# Designing a minibinder for a Verrucomicrobiota protein

The target is a nucleotidyltransferase domain-containing protein from Verrucomicrobiota.

Target sequence: MDLRPLQELADQQTAARAAARDFARRVREALGERIEWIRLYGSLARGDWMGPDESDVDVAVVVREKTEADVRLVLSLAGEQLLRDGFVFSPRVFAPEEFQRLIDRELRLGRDILEEGVLL

Starting binder sequence: MSEEEEEELEELKELIKEAIKLYADAFYALYQERESEEEDEDEEVEEASRELKRQARYFIRQFREFAGNPDDIRRFLEEVIDNLARFLGFL

Folding the sequences together gives this model.
Amino acid sequence: MDLRPLQELADQQTAARAAARDFARRVREALGERIEWIRLYGSLARGDWMGPDESDVDVAVVVREKTEADVRLVLSLAGEQLLRDGFVFSPRVFAPEEFQRLIDRELRLGRDILEEGVLL
Amino acid sequence: MSEEEEEELEELKELIKEAIKLYADAFYALYQERESEEEDEDEEVEEASRELKRQARYFIRQFREFAGNPDDIRRFLEEVIDNLARFLGFL
Repeated sequence: MDLRPLQELADQQTAARAAARDFARRVREALGERIEWIRLYGSLARGDWMGPDESDVDVAVVVREKTEADVRLVLSLAGEQLLRDGFVFSPRVFAPEEFQRLIDRELRLGRDILEEGVLL
Repeated sequence: MSEEEEEELEELKELIKEAIKLYADAFYALYQERESEEEDEDEEVEEASRELKRQARYFIRQFREFAGNPDDIRRFLEEVIDNLARFLGFL
């Protein structure tokens, strides 16, 4: 049984981070000034990402005055990213007040995004 | 480019667009279920999410293995579209 080479995993992690930056750029192009911030979080941000077959690319998007159309757009861009770069994205889309509720309730998801998250 | 090659390219473009739309629709359906469940994750929603992600990973592995043969890509995309449609209840 072959083990995945350390170099290959490192190259894939680099590519996944680049794909996350590209995804964030495309979201900002689509939603403009309403984007408050976008953060990469989860295993890819922590550095314990296990490759594209085991791990997602977790991204939090906070958009002011969030609408259903905004969520559909972000999810469509994630689907396009799958075809462009081969990584499965797991975006979470919040209005600012929705994200603030995660923080106020001290939920793990909110802590993971703020403490581990990398601004994109 | 011949007329046949142009028609084939347009068919592939449409299949790709449909696959993207169906993935987006599938993930949006799961997003709506999560939004109604605040932070507590419904086990059924999480299992559906894992299955959809497993299918997406299968899709990308198959797509990367094709050597640009249009017929192979077409058949693969049609399989993906069919699987996503069944997931969404279109059949």

All structures and outcomes here are computed predictions rather than measurements, and real binding may differ.

## Contacts along the target's helix

What happens to binding in the Phe59Gly variant? It likely goes down. Phe59, in binder helix 3, only grazes the target's Leu82 and Leu83, yet with glycine the binder cannot be placed reliably. The ring may support the binder's own fold. The parent sequence, meaning the best design so far and the basis of each new variant, stays unchanged.

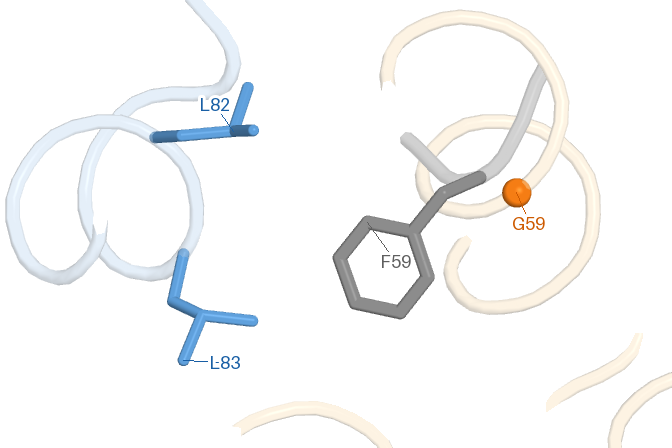
Phe59Gly beside target Leu82 and Leu83, with the old side chain in gray, the new one in orange and target residues in blue. Each close-up shows one of several predicted models, with close polar atoms joined by dashes; a bond that most other predictions lack is treated as absent in the text.

Would the Tyr28Met variant hurt the binder's grip on the target? Yes, it is predicted to weaken binding. Tyr28, in binder helix 1, hydrogen-bonds to target Glu68 and lies against Val71, Arg72 and Leu75. Methionine leaves the binding arrangement uncertain, perhaps because a flexible chain covers this surface less well than a flat ring. Tyrosine stays.

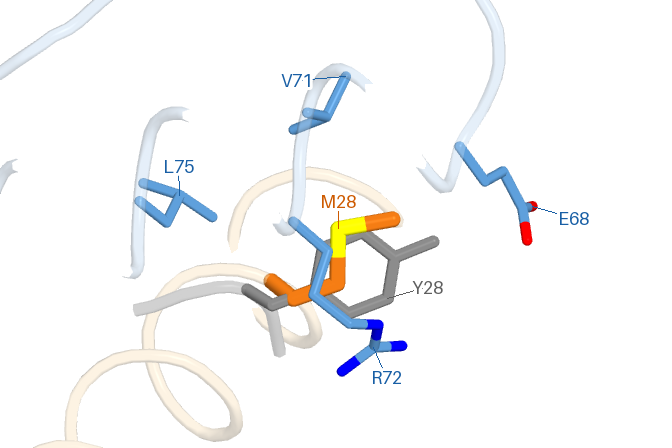
Tyr28Met with target Glu68, Val71, Arg72 and Leu75.

Does Ile20Val with Ala56Gly leave the target bound more firmly than the parent sequence does? Yes, more firmly in the prediction, and both are carried forward. In binder helix 1, the smaller valine keeps target Leu83 and trades Gly79 for Glu80. Position 56, in helix 3, still only brushes target Leu82 and Val88. Binder Tyr23 and Phe27 now reach target Gly79, and Phe27 also meets Pro91, although binder Tyr31 loses a hydrogen bond to the backbone of target Val93. Less bulk may let the rings settle closer, but neither substitution can be credited alone.

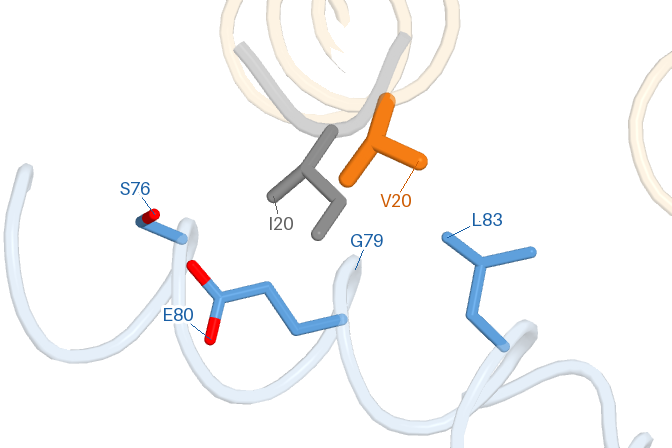
Ile20Val with target Ser76, Gly79, Glu80 and Leu83.

## The charged edges and the face of helix 1

How does binding respond to Asp40Tyr with Lys53Trp? It likely falls sharply, and both are dropped. In the parent sequence, Asp40 of helix 2 touches target Leu102 and Leu107. Lys53 of helix 3 forms a salt bridge with target Asp56, hydrogen-bonds to Ser90 and rests on Val88. The variant yields no dependable complex. Lost charge or added bulk at either position could be responsible.

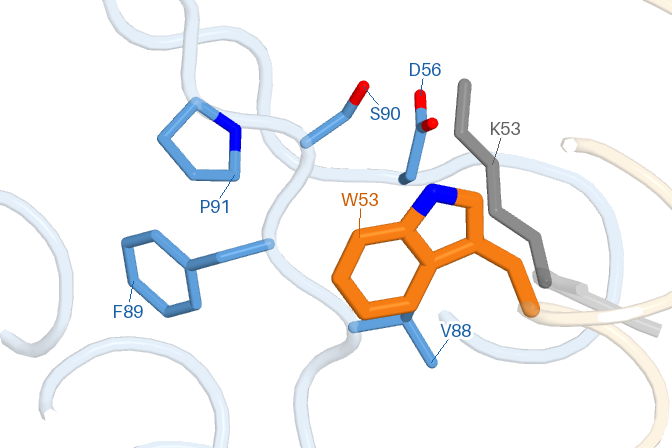
Lys53Trp with target Asp56, Val88, Phe89, Ser90 and Pro91.

Would Val20Lys with Tyr23Trp loosen the binder's hold? Yes, predicted binding is much weaker, and neither is kept. Binder Val20 meets target Glu80 and Leu83, while binder Tyr23 covers Gly79 and Leu82. The variant's placement is unclear. A charge beside leucine or a larger ring in a close fit may be hard to accommodate.

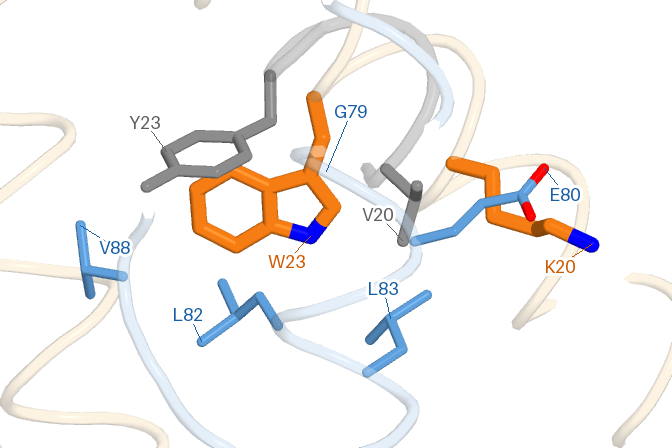
Val20Lys and Tyr23Trp with target Gly79, Glu80, Leu82, Leu83 and Val88.

Is the target held more firmly with Tyr28Phe than with the parent sequence? No, far less firmly in the prediction, so tyrosine stays. The ring still touches target Glu68, Val71, Arg72 and Leu75, but without its hydroxyl it cannot hydrogen-bond to Glu68. Binder Phe27 also loses target Gly79 and Pro91, and binder Asp40 loses Leu107. The cost in this parent sequence may reflect that wider loosening as much as the missing bond.

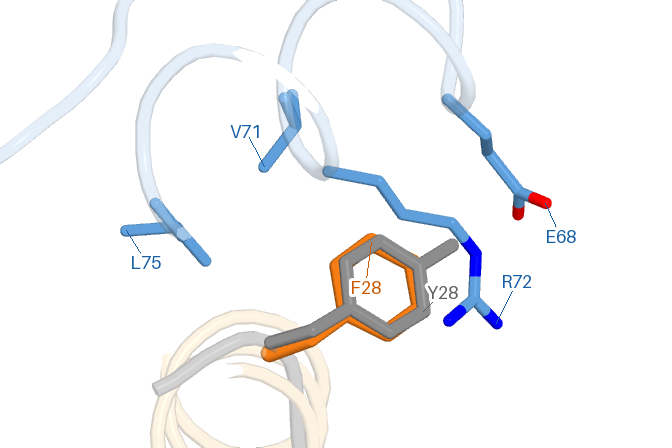
Tyr28Phe with target Glu68, Val71, Arg72 and Leu75.

What does Asp40Arg do to binding? It likely lowers it greatly, and is discarded. The binder's short aspartate sits by target Leu102 and Leu107, whereas arginine gives no trustworthy arrangement. A long, positive side chain may crowd this spot or repel the target's nearby Arg105.

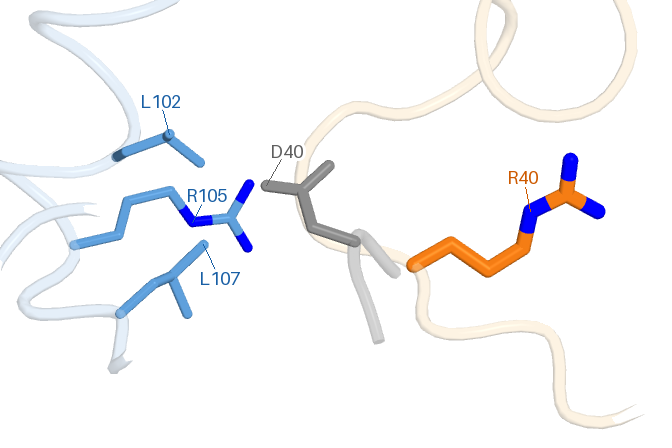
Asp40Arg with target Leu102, Arg105 and Leu107.

Would Arg34Glu hurt the binder's grip? Yes, it is expected to weaken binding greatly. Arg34, in binder helix 1, lies against target Arg92 despite their shared positive charge. Glutamate could in principle form a salt bridge there, but the variant has no reliable placement. Charge alone does not explain this result, and arginine stays.

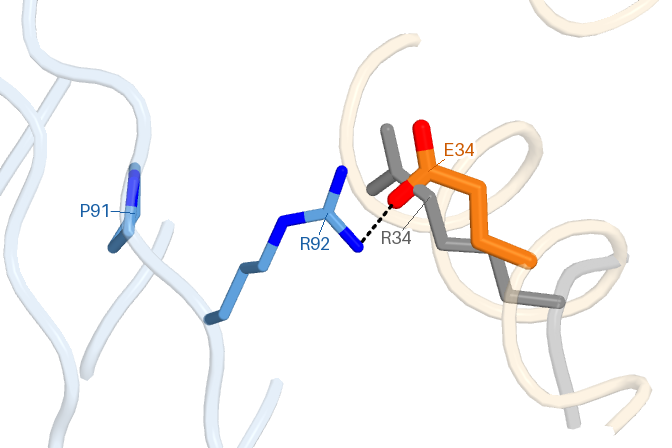
Arg34Glu with target Pro91 and Arg92.

Does the Arg34Trp variant bind more firmly than the parent sequence? No, it is predicted to bind far less firmly and is set aside. A bulky ring replaces the arginine that touches target Arg92, and the complex again becomes uncertain. Both substitutions here suggest that arginine's reach, or its charge within the acidic binder, matters.

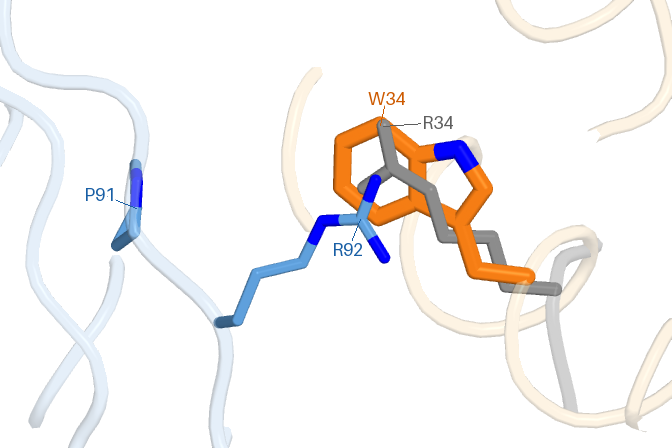
Arg34Trp with target Pro91 and Arg92.

What happens to binding in the Ala24Lys variant? It likely drops steeply, so alanine stays. The methyl group of Ala24, in binder helix 1, fits against target Ser76. With lysine no clear binding arrangement emerges, probably because the facing helices leave little room for a long, charged side chain.

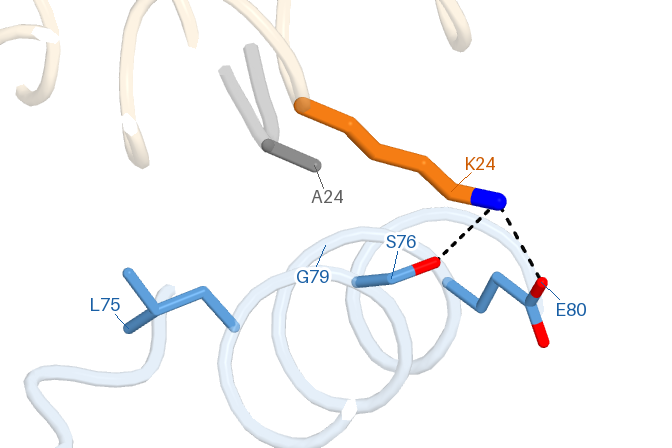
Ala24Lys with target Leu75, Ser76, Gly79 and Glu80.

## Helix 2 beside the target's Arg105

Would Glu38Tyr weaken the binder's hold? No, predicted binding holds steady. Binder Glu38 only skims target Arg105, while tyrosine hydrogen-bonds to it and lies against both it and Leu102. However, binder Arg34 loses its packing with target Arg92, and binder Asp40 loses Leu107. Binder Glu35 also moves away from the like-charged target Glu98. Gains and losses may cancel, and the substitution is not kept.

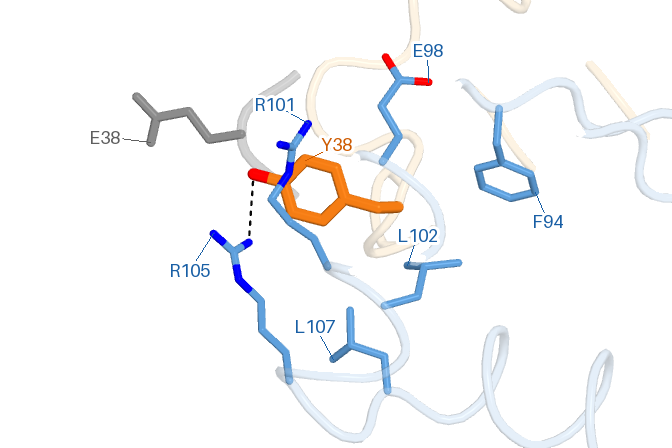
Glu38Tyr, with the old binder laid onto the new pose, near target Glu98, Leu102, Arg105 and Leu107.

Does Glu39Gly leave the target bound more firmly than the parent sequence does? Yes, it is predicted to, and it is carried forward. Binder Glu39 has no lasting target contact, and glycine only brushes target Arg105. Elsewhere, binder Ile16 and Asp40 lose target Leu83 and Leu107 respectively, and binder Glu46 loses a salt bridge with target Arg92. These contacts do not explain the gain.

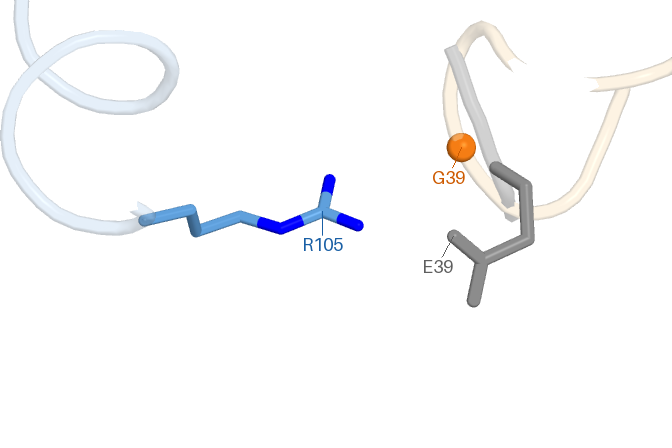
Glu39Gly with target Arg105.

## The aromatic patch and its surroundings

How does binding change with Tyr31Gln? It likely goes down a long way, and tyrosine stays. Tyr31, in binder helix 1, hydrogen-bonds to target Lys66 and covers Val71 and Leu75. Glutamine instead touches target Val93 and bonds to its backbone. Binder Tyr23 and Phe27 lose target Gly79, and binder Arg57 loses its bond to the backbone of target Pro52. The new hydrogen bond apparently cannot replace what tyrosine provides.

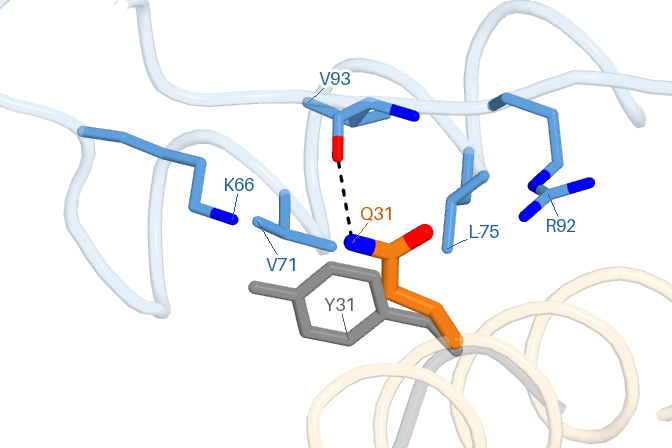
Tyr31Gln with target Lys66, Val71, Leu75, Arg92 and Val93.

Would Gln62Gly hurt the binder's grip? No, it is predicted to improve it greatly, and it joins the parent sequence. Neither residue at this helix 3 position makes steady contact with the target. Binder Phe27 gains target Ala78, while binder Lys53 loses its hydrogen bond to target Ser90 and binder Arg57 its salt bridge with target Asp56. The helices may settle differently, but the contacts do not account for so large a gain.

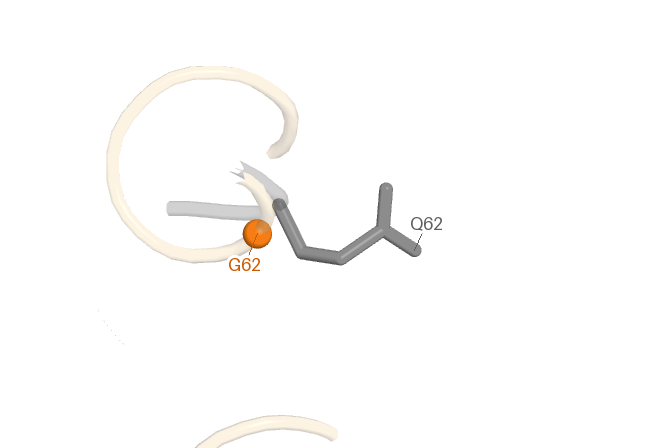
Gln62Gly, with no target residue close enough to draw.

Does Phe27Met with Gln55Leu hold the target more firmly than the parent sequence? No, less firmly by prediction, and both are dropped. In binder helix 1, methionine keeps the ring's contacts with target Leu75, Ala78 and Pro91 but misses Gly79. Position 55, in helix 3, has no lasting target contact before or after. Other contacts shift too, and this pair alone cannot show which substitution is responsible.

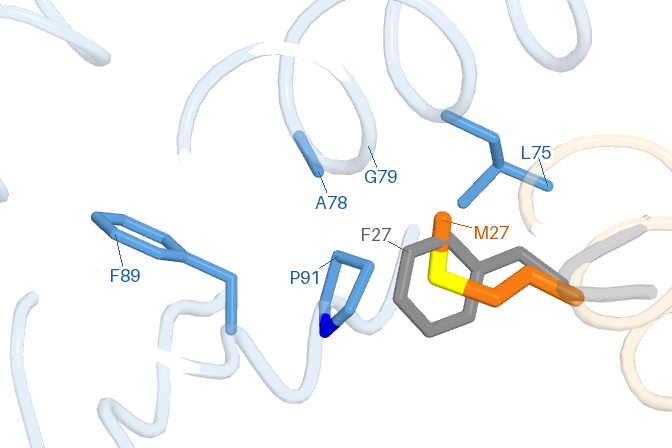
Phe27Met with target Leu75, Ala78, Gly79, Phe89 and Pro91.

What happens to binding in the Glu35Gln variant? It likely stays put. Glu35, in binder helix 1, forms a salt bridge with target Lys66 but sits near the negative Glu98. Glutamine gives up the bridge and hydrogen-bonds to Glu98 instead. The trade appears even, and the parent sequence keeps glutamate.

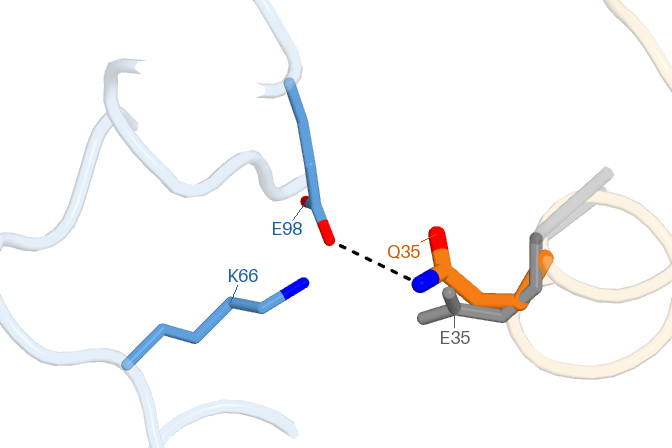
Glu35Gln with target Lys66 and Glu98.

Would Phe27Met alone loosen the binder's hold? Yes, it is expected to weaken binding, so phenylalanine stays. The contacts change just as they do with Gln55Leu present. Binder positions 23 and 27 lose target Gly79, binder Ala24 loses Ser76, and binder Tyr31 loses Leu75. Binder Ile16, Lys53 and Ile60 gain target Leu83, Ser90 and Phe87 respectively, evidently without compensating. Phe27Met is thus enough to cause the decline, suggesting that the ring helps seat helix 1.

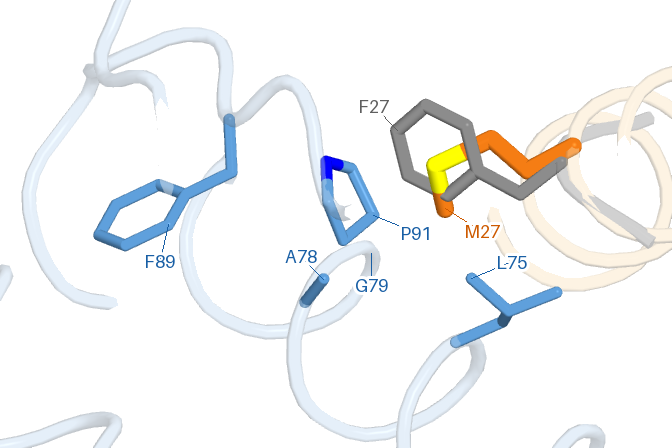
Phe27Met beside target Leu75, Ala78, Gly79, Phe89 and Pro91.

Is the target bound more firmly after Tyr31Leu with Arg57Asn? No, far less firmly in the prediction, and neither is kept. Leucine lacks the hydroxyl that binder Tyr31 offers target Lys66. Asparagine is much shorter than Arg57, which reaches from binder helix 3 to hydrogen-bond with the backbone of target Pro52, Asp53 and Ser55. The variant cannot be positioned with confidence, and either substitution could be the cause.

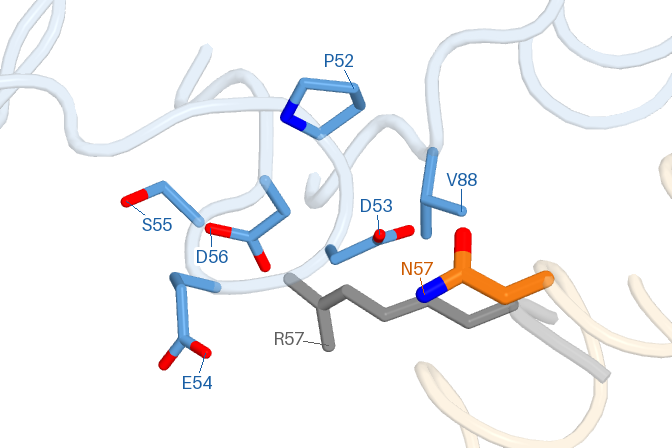
Arg57Asn with target Pro52, Asp53, Glu54, Ser55, Asp56 and Val88.

What does Tyr28Phe with Glu38Gly do to binding? It likely leaves it about the same, and the parent sequence stands. Binder Phe28 keeps the ring contacts but lacks the hydrogen bond to target Glu68, while binder position 38 has no steady contact either way. Tyr28Phe alone is very costly in the earlier parent sequence, so Glu38Gly or the glycines adopted since may make the hydroxyl dispensable.

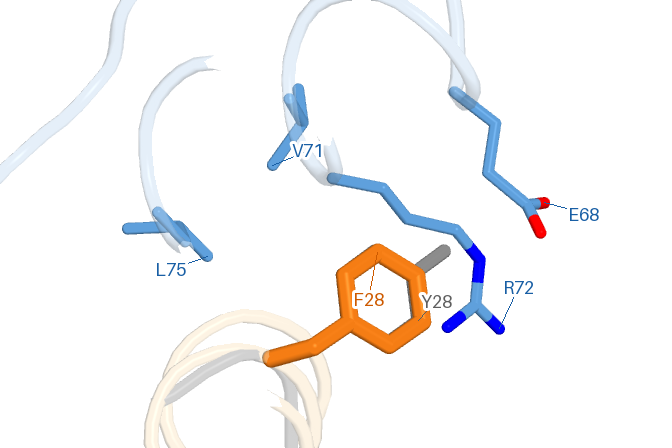
Tyr28Phe beside target Glu68, Val71, Arg72 and Leu75.

## The whole interface

The best design carries Ile20Val, Glu39Gly, Ala56Gly and Gln62Gly, and is predicted to bind far better than the starting binder, with a confidently modelled interface.

Final binder sequence: MSEEEEEELEELKELIKEAVKLYADAFYALYQERESEEGDEDEEVEEASRELKRQGRYFIRGFREFAGNPDDIRRFLEEVIDNLARFLGFL

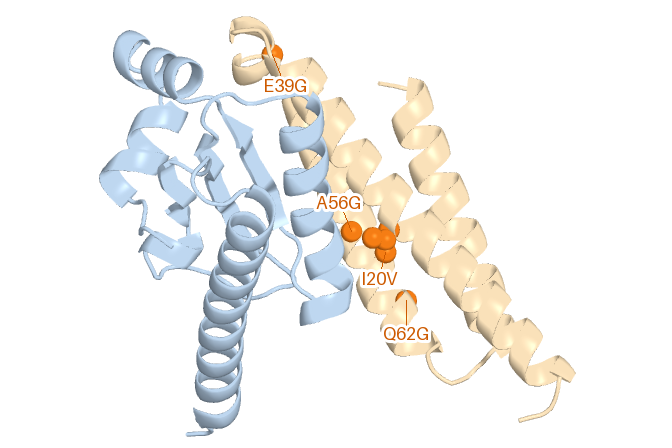
The final complex, with the target in pale blue, the binder in pale orange and side chains that differ from the start as orange spheres.

The predictions favor a row of aromatic binder residues along the target helix that includes Glu68 through Leu83. Tyr23 and Phe27 cover target Gly79, a ring at position 28 lies over Val71, Arg72 and Leu75, and Tyr31 reaches target Lys66. Tyrosine is the safer choice at 28, though phenylalanine is tolerated in one setting. Compact Val20 and Ala24 fit beside these rings, while binder Phe59, Ile60 and Phe63 give hydrophobic cover to target Leu82 and Leu83.

Around this patch, the favored design uses long, positive side chains at binder positions 53, 57 and 61 to meet the acidic target loop containing Asp53 and Asp56. It also keeps binder Arg34 against target Arg92, with which binder Asp40 forms a salt bridge in the final complex. Binder positions 35 and 38 appear more tolerant.

The predicted gains all come from smaller residues, some with little or no target contact, but Phe59Gly shows that glycine does not help everywhere. The predictions favor keeping the interface rings, avoiding long or bulky side chains at binder positions 24 and 40, and not replacing Arg34 merely because it sits beside a like charge.